Interviewer: The target is a SAM-dependent methyltransferase from Ilyobacter, possibly just one domain: MTEKEILEKTVAFLEELGKKAGNMMPGDQRKYLARYSIGSMESLRRFWKYKKKQLDDIKGGQCGRFGPKRKSSS

The starting design is a 92-residue minibinder: MSKEEELIILLTLLILILELMKEKNPKKKKEIKEDIKRAKKIRKKVIKNEDKMSKKTIKRMIKIHGKYMEAIQKGEATFEDLLDELEKELNN

The two are predicted to dock like this:
């Protein structure tokens, strides 16, 4: 797997954890997140923000860093 | 999601956790930097050998990760203990 693929899958994993944990009662939520050393939904959101920003930077660097518009000869 | 991919994601999150701890713990910065270096090396080896590692080894590493992360949260183990066990399994 490439670093971009790992980052994409990590973000997706954290989003899925958030969906599952968000539907739990607080005690169950804490136990579920503890498997991943995440102490709270706030920490989960913080981890997601870090990885999402890294992913966006990689995508933005490739897409948003184009210079003048270039027409393809093809 | 494959078990190999799951392990890589768990190691990626481990590295993030350690980096955040480094920011919060200036007194232990050097110790935590070493833990980060070890975690990154483990992850790199798993990525390089993703198709070559036995599924049994991958599953054991996932179990080790979950067991030790729970113990660390309870104050019953350290990140160094986790890294020791992951390295033993990876180098076996």

Where do they meet?

Designer: The binder's first helix lies along target Ile6, Thr10, Phe13, Leu14, Phe47 and Tyr50. Its second helix reaches target Met1 and Glu3, and its third meets target Ala34 and Ser37. All structures here are computed, and every verdict on binding comes from prediction rather than measurement.

Interviewer: Each mutant builds on the incumbent, the best design so far. What about E5D+L10F?

Designer: Binder Glu5 touches target Met1 and forms a salt bridge with Lys9, while binder Leu10 rests against target Tyr36. The predicted effect is neutral, so the starting design stays. Asp5 keeps the bridge, and Phe10 adds target Phe13 without evident benefit.

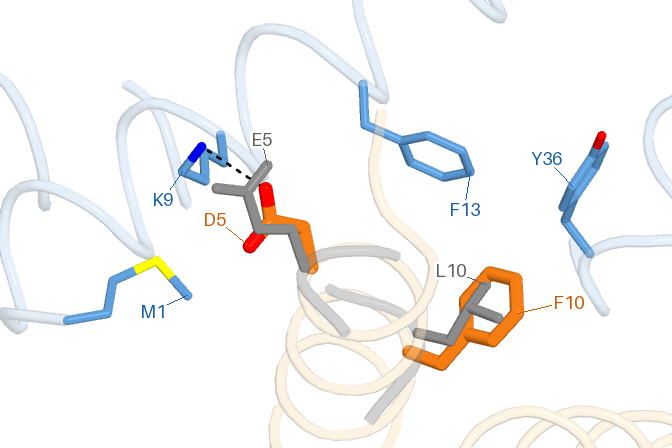
E5D+L10F beside target Met1, Lys9, Phe13 and Tyr36, with old side chains gray, new ones orange and target residues blue. These views use one predicted model apiece and draw its polar contacts as dashes; some don't hold up in repeat predictions, and the text doesn't count them.

Interviewer: And E5H+L16I?

Designer: Besides changing Glu5, this replaces binder Leu16, which lies against target Phe47, Tyr50 and Lys51. The mutant scores far below the incumbent. His5 loses the bridge, while Ile16 keeps the same neighbours, though its branching may fit them poorly. Either could be responsible.

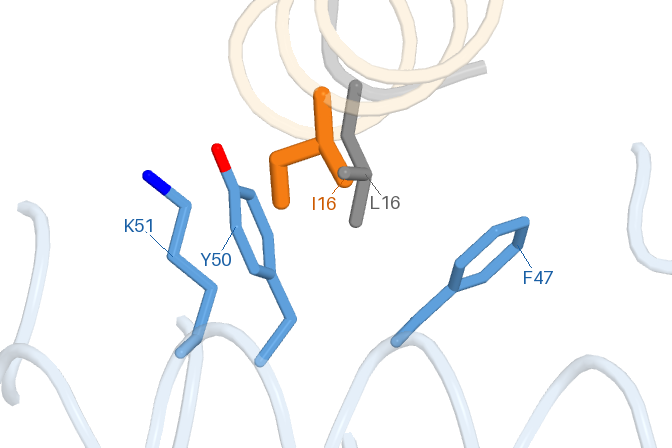
L16I with target Phe47, Tyr50 and Lys51.

Interviewer: What happens with L10F+L20F+E50D?

Designer: Binder Leu10 touches target Tyr36, Leu20 touches target Phe47, and Glu50 hydrogen-bonds to the target's Met1 backbone. The modelled interaction is essentially unchanged. Phe20 spreads onto target Arg46 and Tyr50, but the shorter Asp50 loses the hydrogen bond, so gains and losses may cancel.

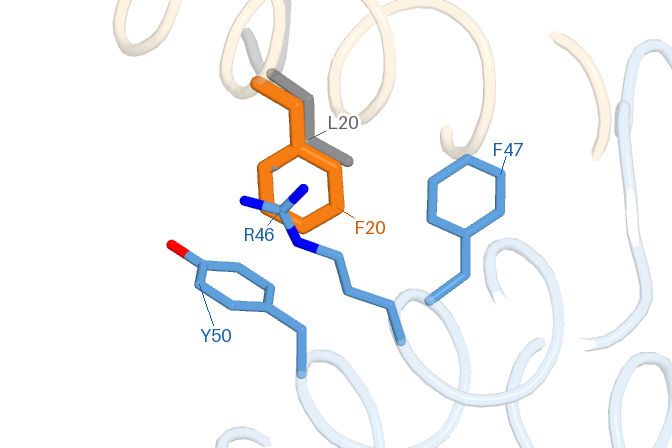
L20F with target Arg46, Phe47 and Tyr50.

Interviewer: How does T12I+E50A fare?

Designer: Binder Thr12 only grazes target Ile6, Thr10 and Lys51, and Glu50 makes that backbone bond. The predicted effect is strongly negative. The binder cannot be placed with confidence, so there are no reliable contacts to explain why.

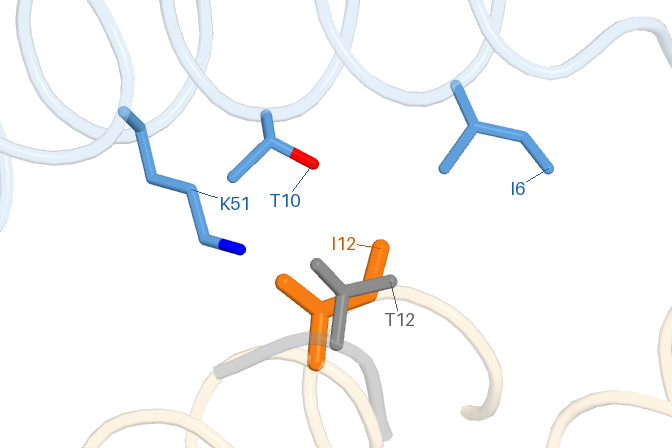
T12I with target Ile6, Thr10 and Lys51.

Interviewer: What about E6L+I17D?

Designer: Binder Glu6 has no consistent partner, and Ile17 touches target Phe47. This mutant scores above the incumbent and replaces it. Leu6 reaches target Phe13, Asp17 still meets Phe47, and binder Leu13 now does too. Leucine covering an aromatic ring is a plausible source of the gain, though the replacements are not separated.

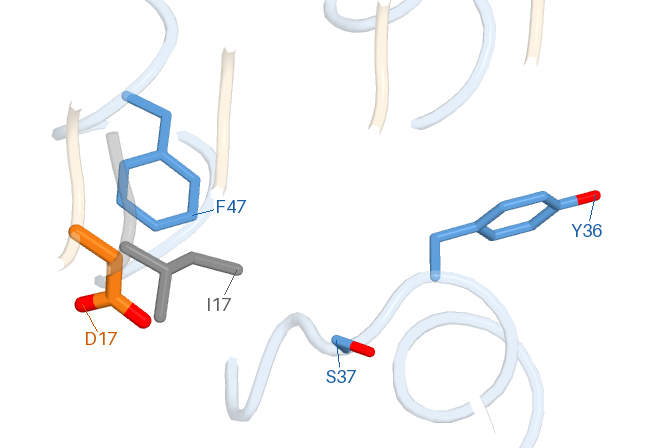
I17D with target Tyr36, Ser37 and Phe47.

Interviewer: And L13M+R43K?

Designer: Binder Leu13 sits among target Thr10, Phe13, Leu14 and Phe47, and Arg43 pairs with target Glu3 while touching Ile6. The modelled interaction gets much weaker. Met13 trades target Thr10 for Tyr36 and Ile38, and Lys43 loses the salt bridge. Arginine's reach may matter, as may methionine's extra flexibility.

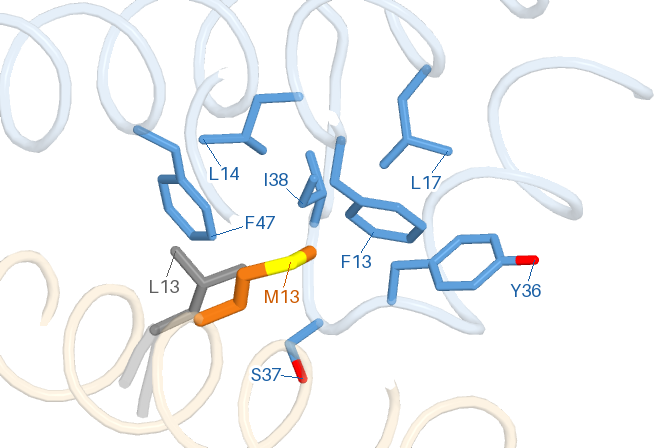
L13M with target Phe13, Leu14, Tyr36, Ile38 and Phe47.

Interviewer: What does L16H+I47Y do?

Designer: Binder Leu16 lies against target Phe47, Tyr50 and Lys51, and Ile47 against target Ile6. The pair scores far below the incumbent. Both new rings keep those partners, but neighbouring contacts slip, including binder Leu20 with target Tyr50. Bulkier, more polar groups probably suit these hydrophobic patches poorly.

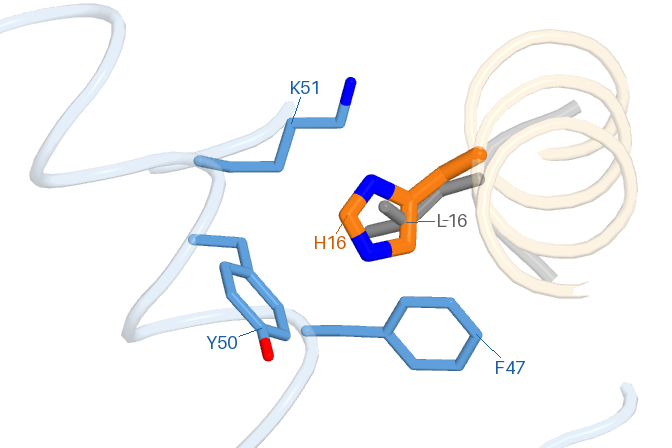
L16H with target Phe47, Tyr50 and Lys51.

Interviewer: How about L10I+D17L?

Designer: Binder Leu10 touches target Tyr36, and Asp17 touches target Phe47. The predicted effect is positive, making this the incumbent. Ile10 keeps Tyr36, and Leu17 adds target Ser37. On the binder's third helix, His65 gains target Tyr36 and a hydrogen bond to the Arg35 backbone. Removing a charge from beside Phe47 probably helps.

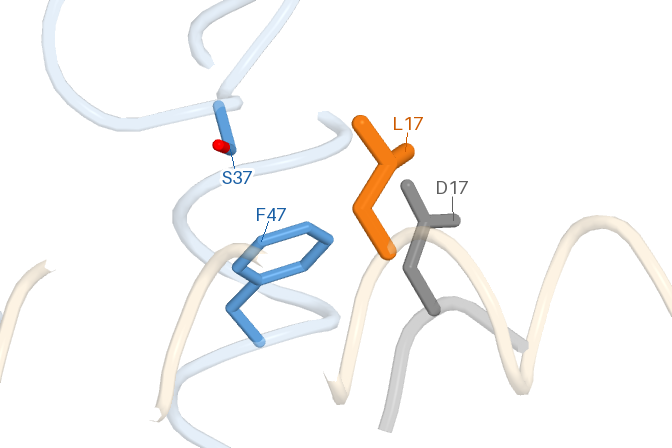
D17L with target Ser37 and Phe47.

Interviewer: And E5S+E50M?

Designer: Binder Glu5 bridges to target Lys9, and Glu50 bonds to the target's Met1 backbone. The mutant scores level with the incumbent, which stays. Both interactions vanish, while binder Glu23 gains a salt bridge to target Arg46. That may compensate, but neither original bond looks essential.

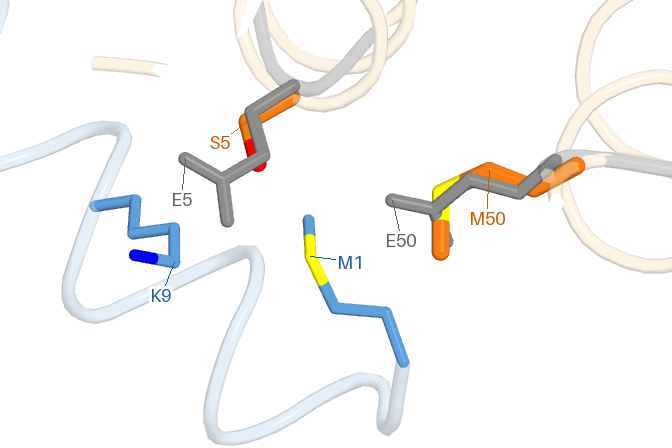
E5S+E50M with target Met1 and Lys9.

Interviewer: What comes of L13M+L20A+G66V?

Designer: Binder Leu13 touches target Phe13, Leu14 and Phe47, Leu20 touches target Phe47 and Tyr50, and Gly66 skims target Arg35. The modelled interaction gets weaker. Met13 exchanges Phe13 for Ile38, and Val66 reaches Arg35, but Ala20 scarcely meets Phe47 and binder Leu17 loses it. Uncovering that ring is a likely cost.

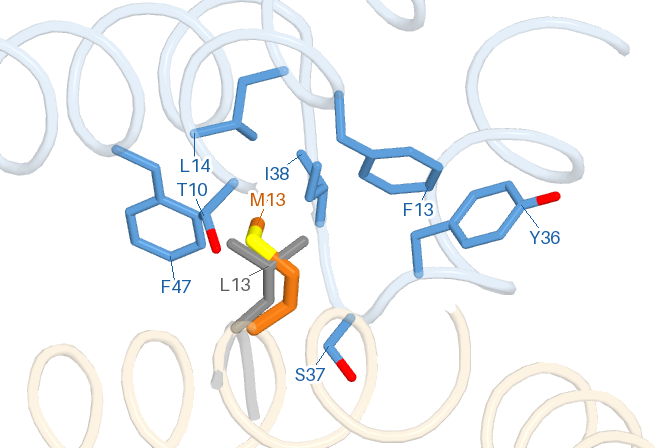
L13M with target Phe13, Leu14, Ile38 and Phe47.

Interviewer: What about L13I+L20F+E50K?

Designer: Binder Leu13 and Leu20 start with those same contacts, and Glu50 with its bond to target Met1. The combination scores above the incumbent and takes over. Ile13 keeps its partners and adds target Ile38, Phe20 adds target Arg46, and Lys50 gives up the bond. Fuller hydrophobic packing probably helps, although Phe20 appeared in a neutral mutant earlier and cannot claim the credit alone.

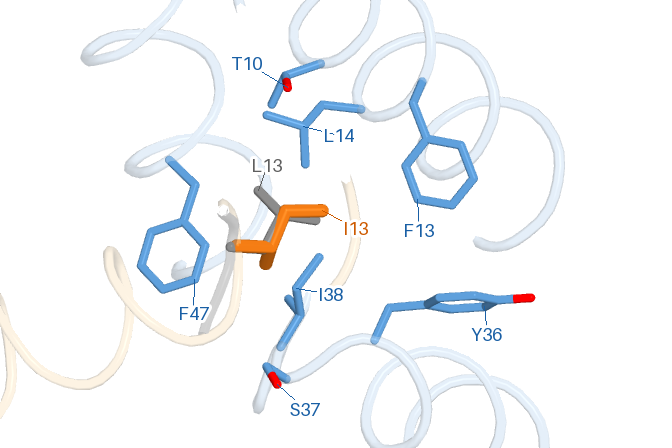
L13I with target Phe13, Leu14, Ile38 and Phe47.

Interviewer: And T12Q+L17Y+G66V?

Designer: Binder Thr12 and Gly66 only brush the target, while Leu17 lies against target Ser37 and Phe47. The predicted effect is negative. Gln12 reaches target Lys51, Val66 reaches Arg35, and Tyr17 keeps leucine's partners. However, binder Phe20 loses target Tyr50 and His65 loses target Tyr36, suggesting that added bulk displaces neighbours.

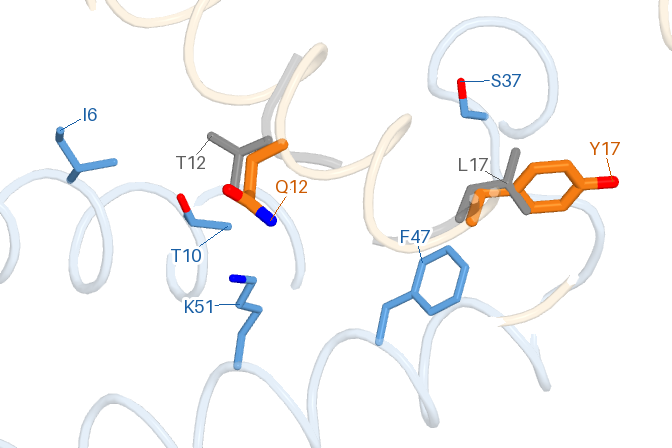
L17Y+T12Q with target Ile6, Thr10, Ser37, Phe47 and Lys51.

Interviewer: How does T12V+L17I compare?

Designer: Again, binder Thr12 makes glancing contacts and Leu17 meets target Ser37 and Phe47. The modelled interaction gets far weaker. The new residues keep the same neighbours, yet binder Ile10 loses target Tyr36, Ile13 loses target Phe47, and Arg43 loses its bridge. Small changes of shape or polarity may shift the whole helix.

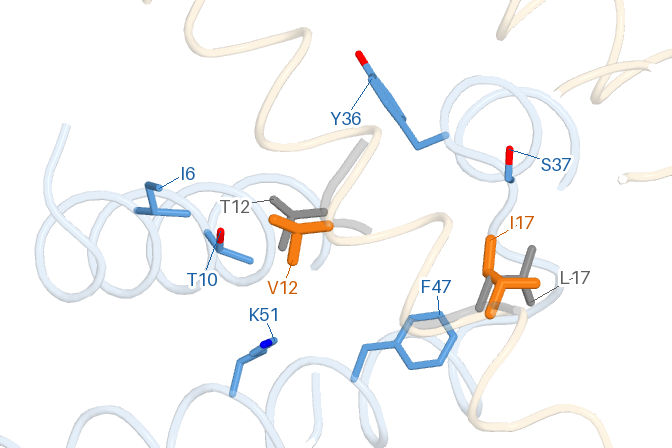
L17I+T12V with target Ile6, Thr10, Ser37, Phe47 and Lys51.

Interviewer: What about D51K+H65Y+E70D?

Designer: Binder Asp51 has no regular partner. His65 touches target Tyr36 and hydrogen-bonds to Ser37 and the Arg35 backbone, and Glu70 leans on target Arg35. This scores far below the incumbent. Lys51 finds no partner either, Tyr65 loses both bonds, and Asp70 loses contact. The third helix's loosened grip is the likely cause.

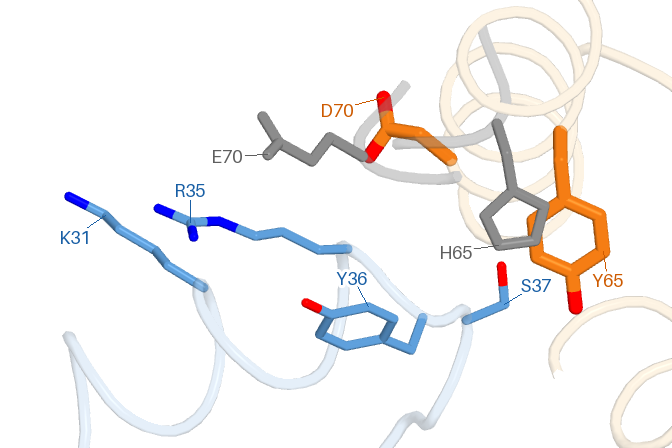
H65Y+E70D with target Lys31, Arg35, Tyr36 and Ser37.

Interviewer: And E5L+L6A?

Designer: Binder Glu5 meets target Met1 and Lys9, and Leu6 covers target Phe13. Here the predicted effect is negative. Leu5 keeps both neighbours without the salt bridge, and Ala6 no longer reaches Phe13. Since an earlier mutant tolerated losing the bridge, the missing leucine seems the likelier cause.

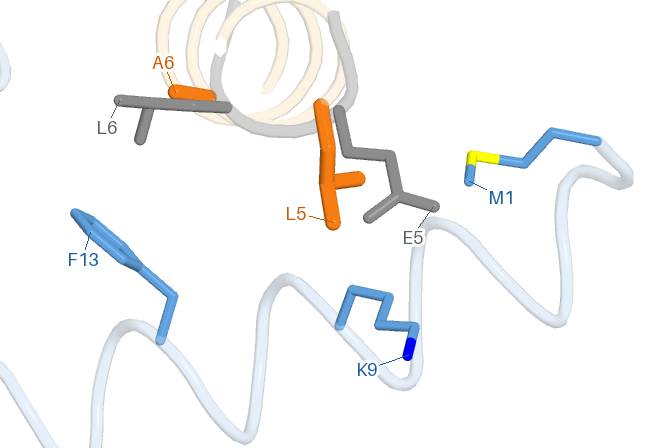
E5L+L6A with target Met1, Lys9 and Phe13.

Interviewer: What does I10V+K24R do?

Designer: Binder Ile10 touches target Tyr36, and Lys24 sits near the similarly charged target Arg46. The modelled interaction holds steady, and the incumbent stays. Val10 still reaches Tyr36 and Arg24 remains positive, so the chemistry hardly changes.

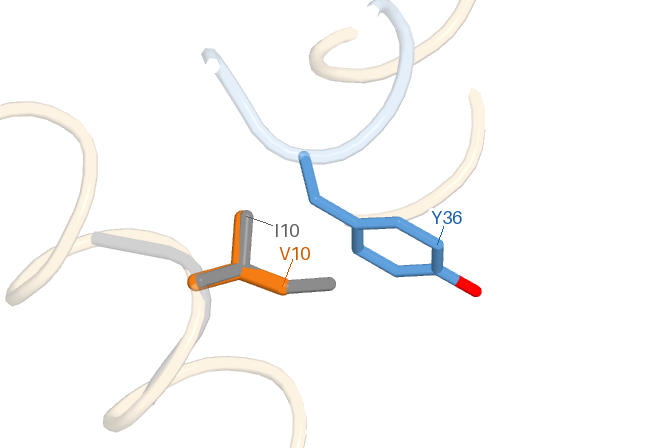
I10V with target Tyr36.

Interviewer: Which design is best overall?

Designer: The one carrying E6L+L10I+L13I+I17L+L20F+E50K, which scores far above the start and has a confidently predicted interface: MSKEELLIIILTILILLLEFMKEKNPKKKKEIKEDIKRAKKIRKKVIKNKDKMSKKTIKRMIKIHGKYMEAIQKGEATFEDLLDELEKELNN

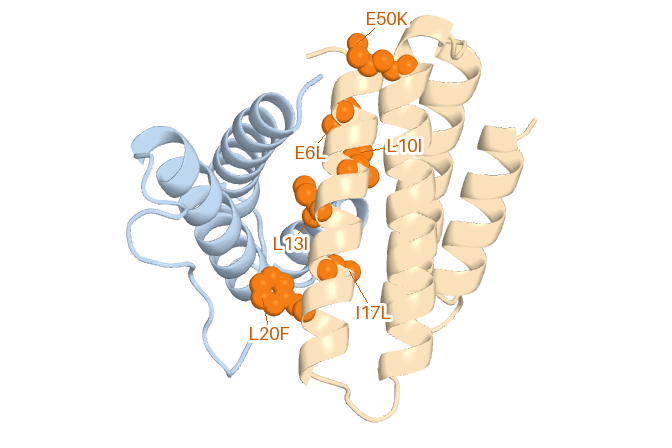
The final complex, with the target pale blue, the binder pale orange and changed side chains as orange spheres.

Interviewer: So what does this target want?

Designer: The predictions favor a hydrophobic face on the binder's first helix. That means Leu6 and Ile9 against target Phe13, Ile13 among target Phe13, Leu14, Ile38 and Phe47, and Leu16, Leu17 and Phe20 around target Phe47. Binder position 10 accepts several hydrophobic sizes beside target Tyr36.

They also favor polar anchors: binder Arg43 paired with target Glu3, and His65 bonded to target Arg35 and Ser37. The binder's bonds from positions 5 and 50 appear dispensable.

As for what to avoid, predicted binding falls in mutants with alanine at binder 6 or 20, methionine at 13, isoleucine or histidine at 16, tyrosine at 17 or 65, or any tested substitute for Thr12. Those replacements always came with others, so each warning is an inference.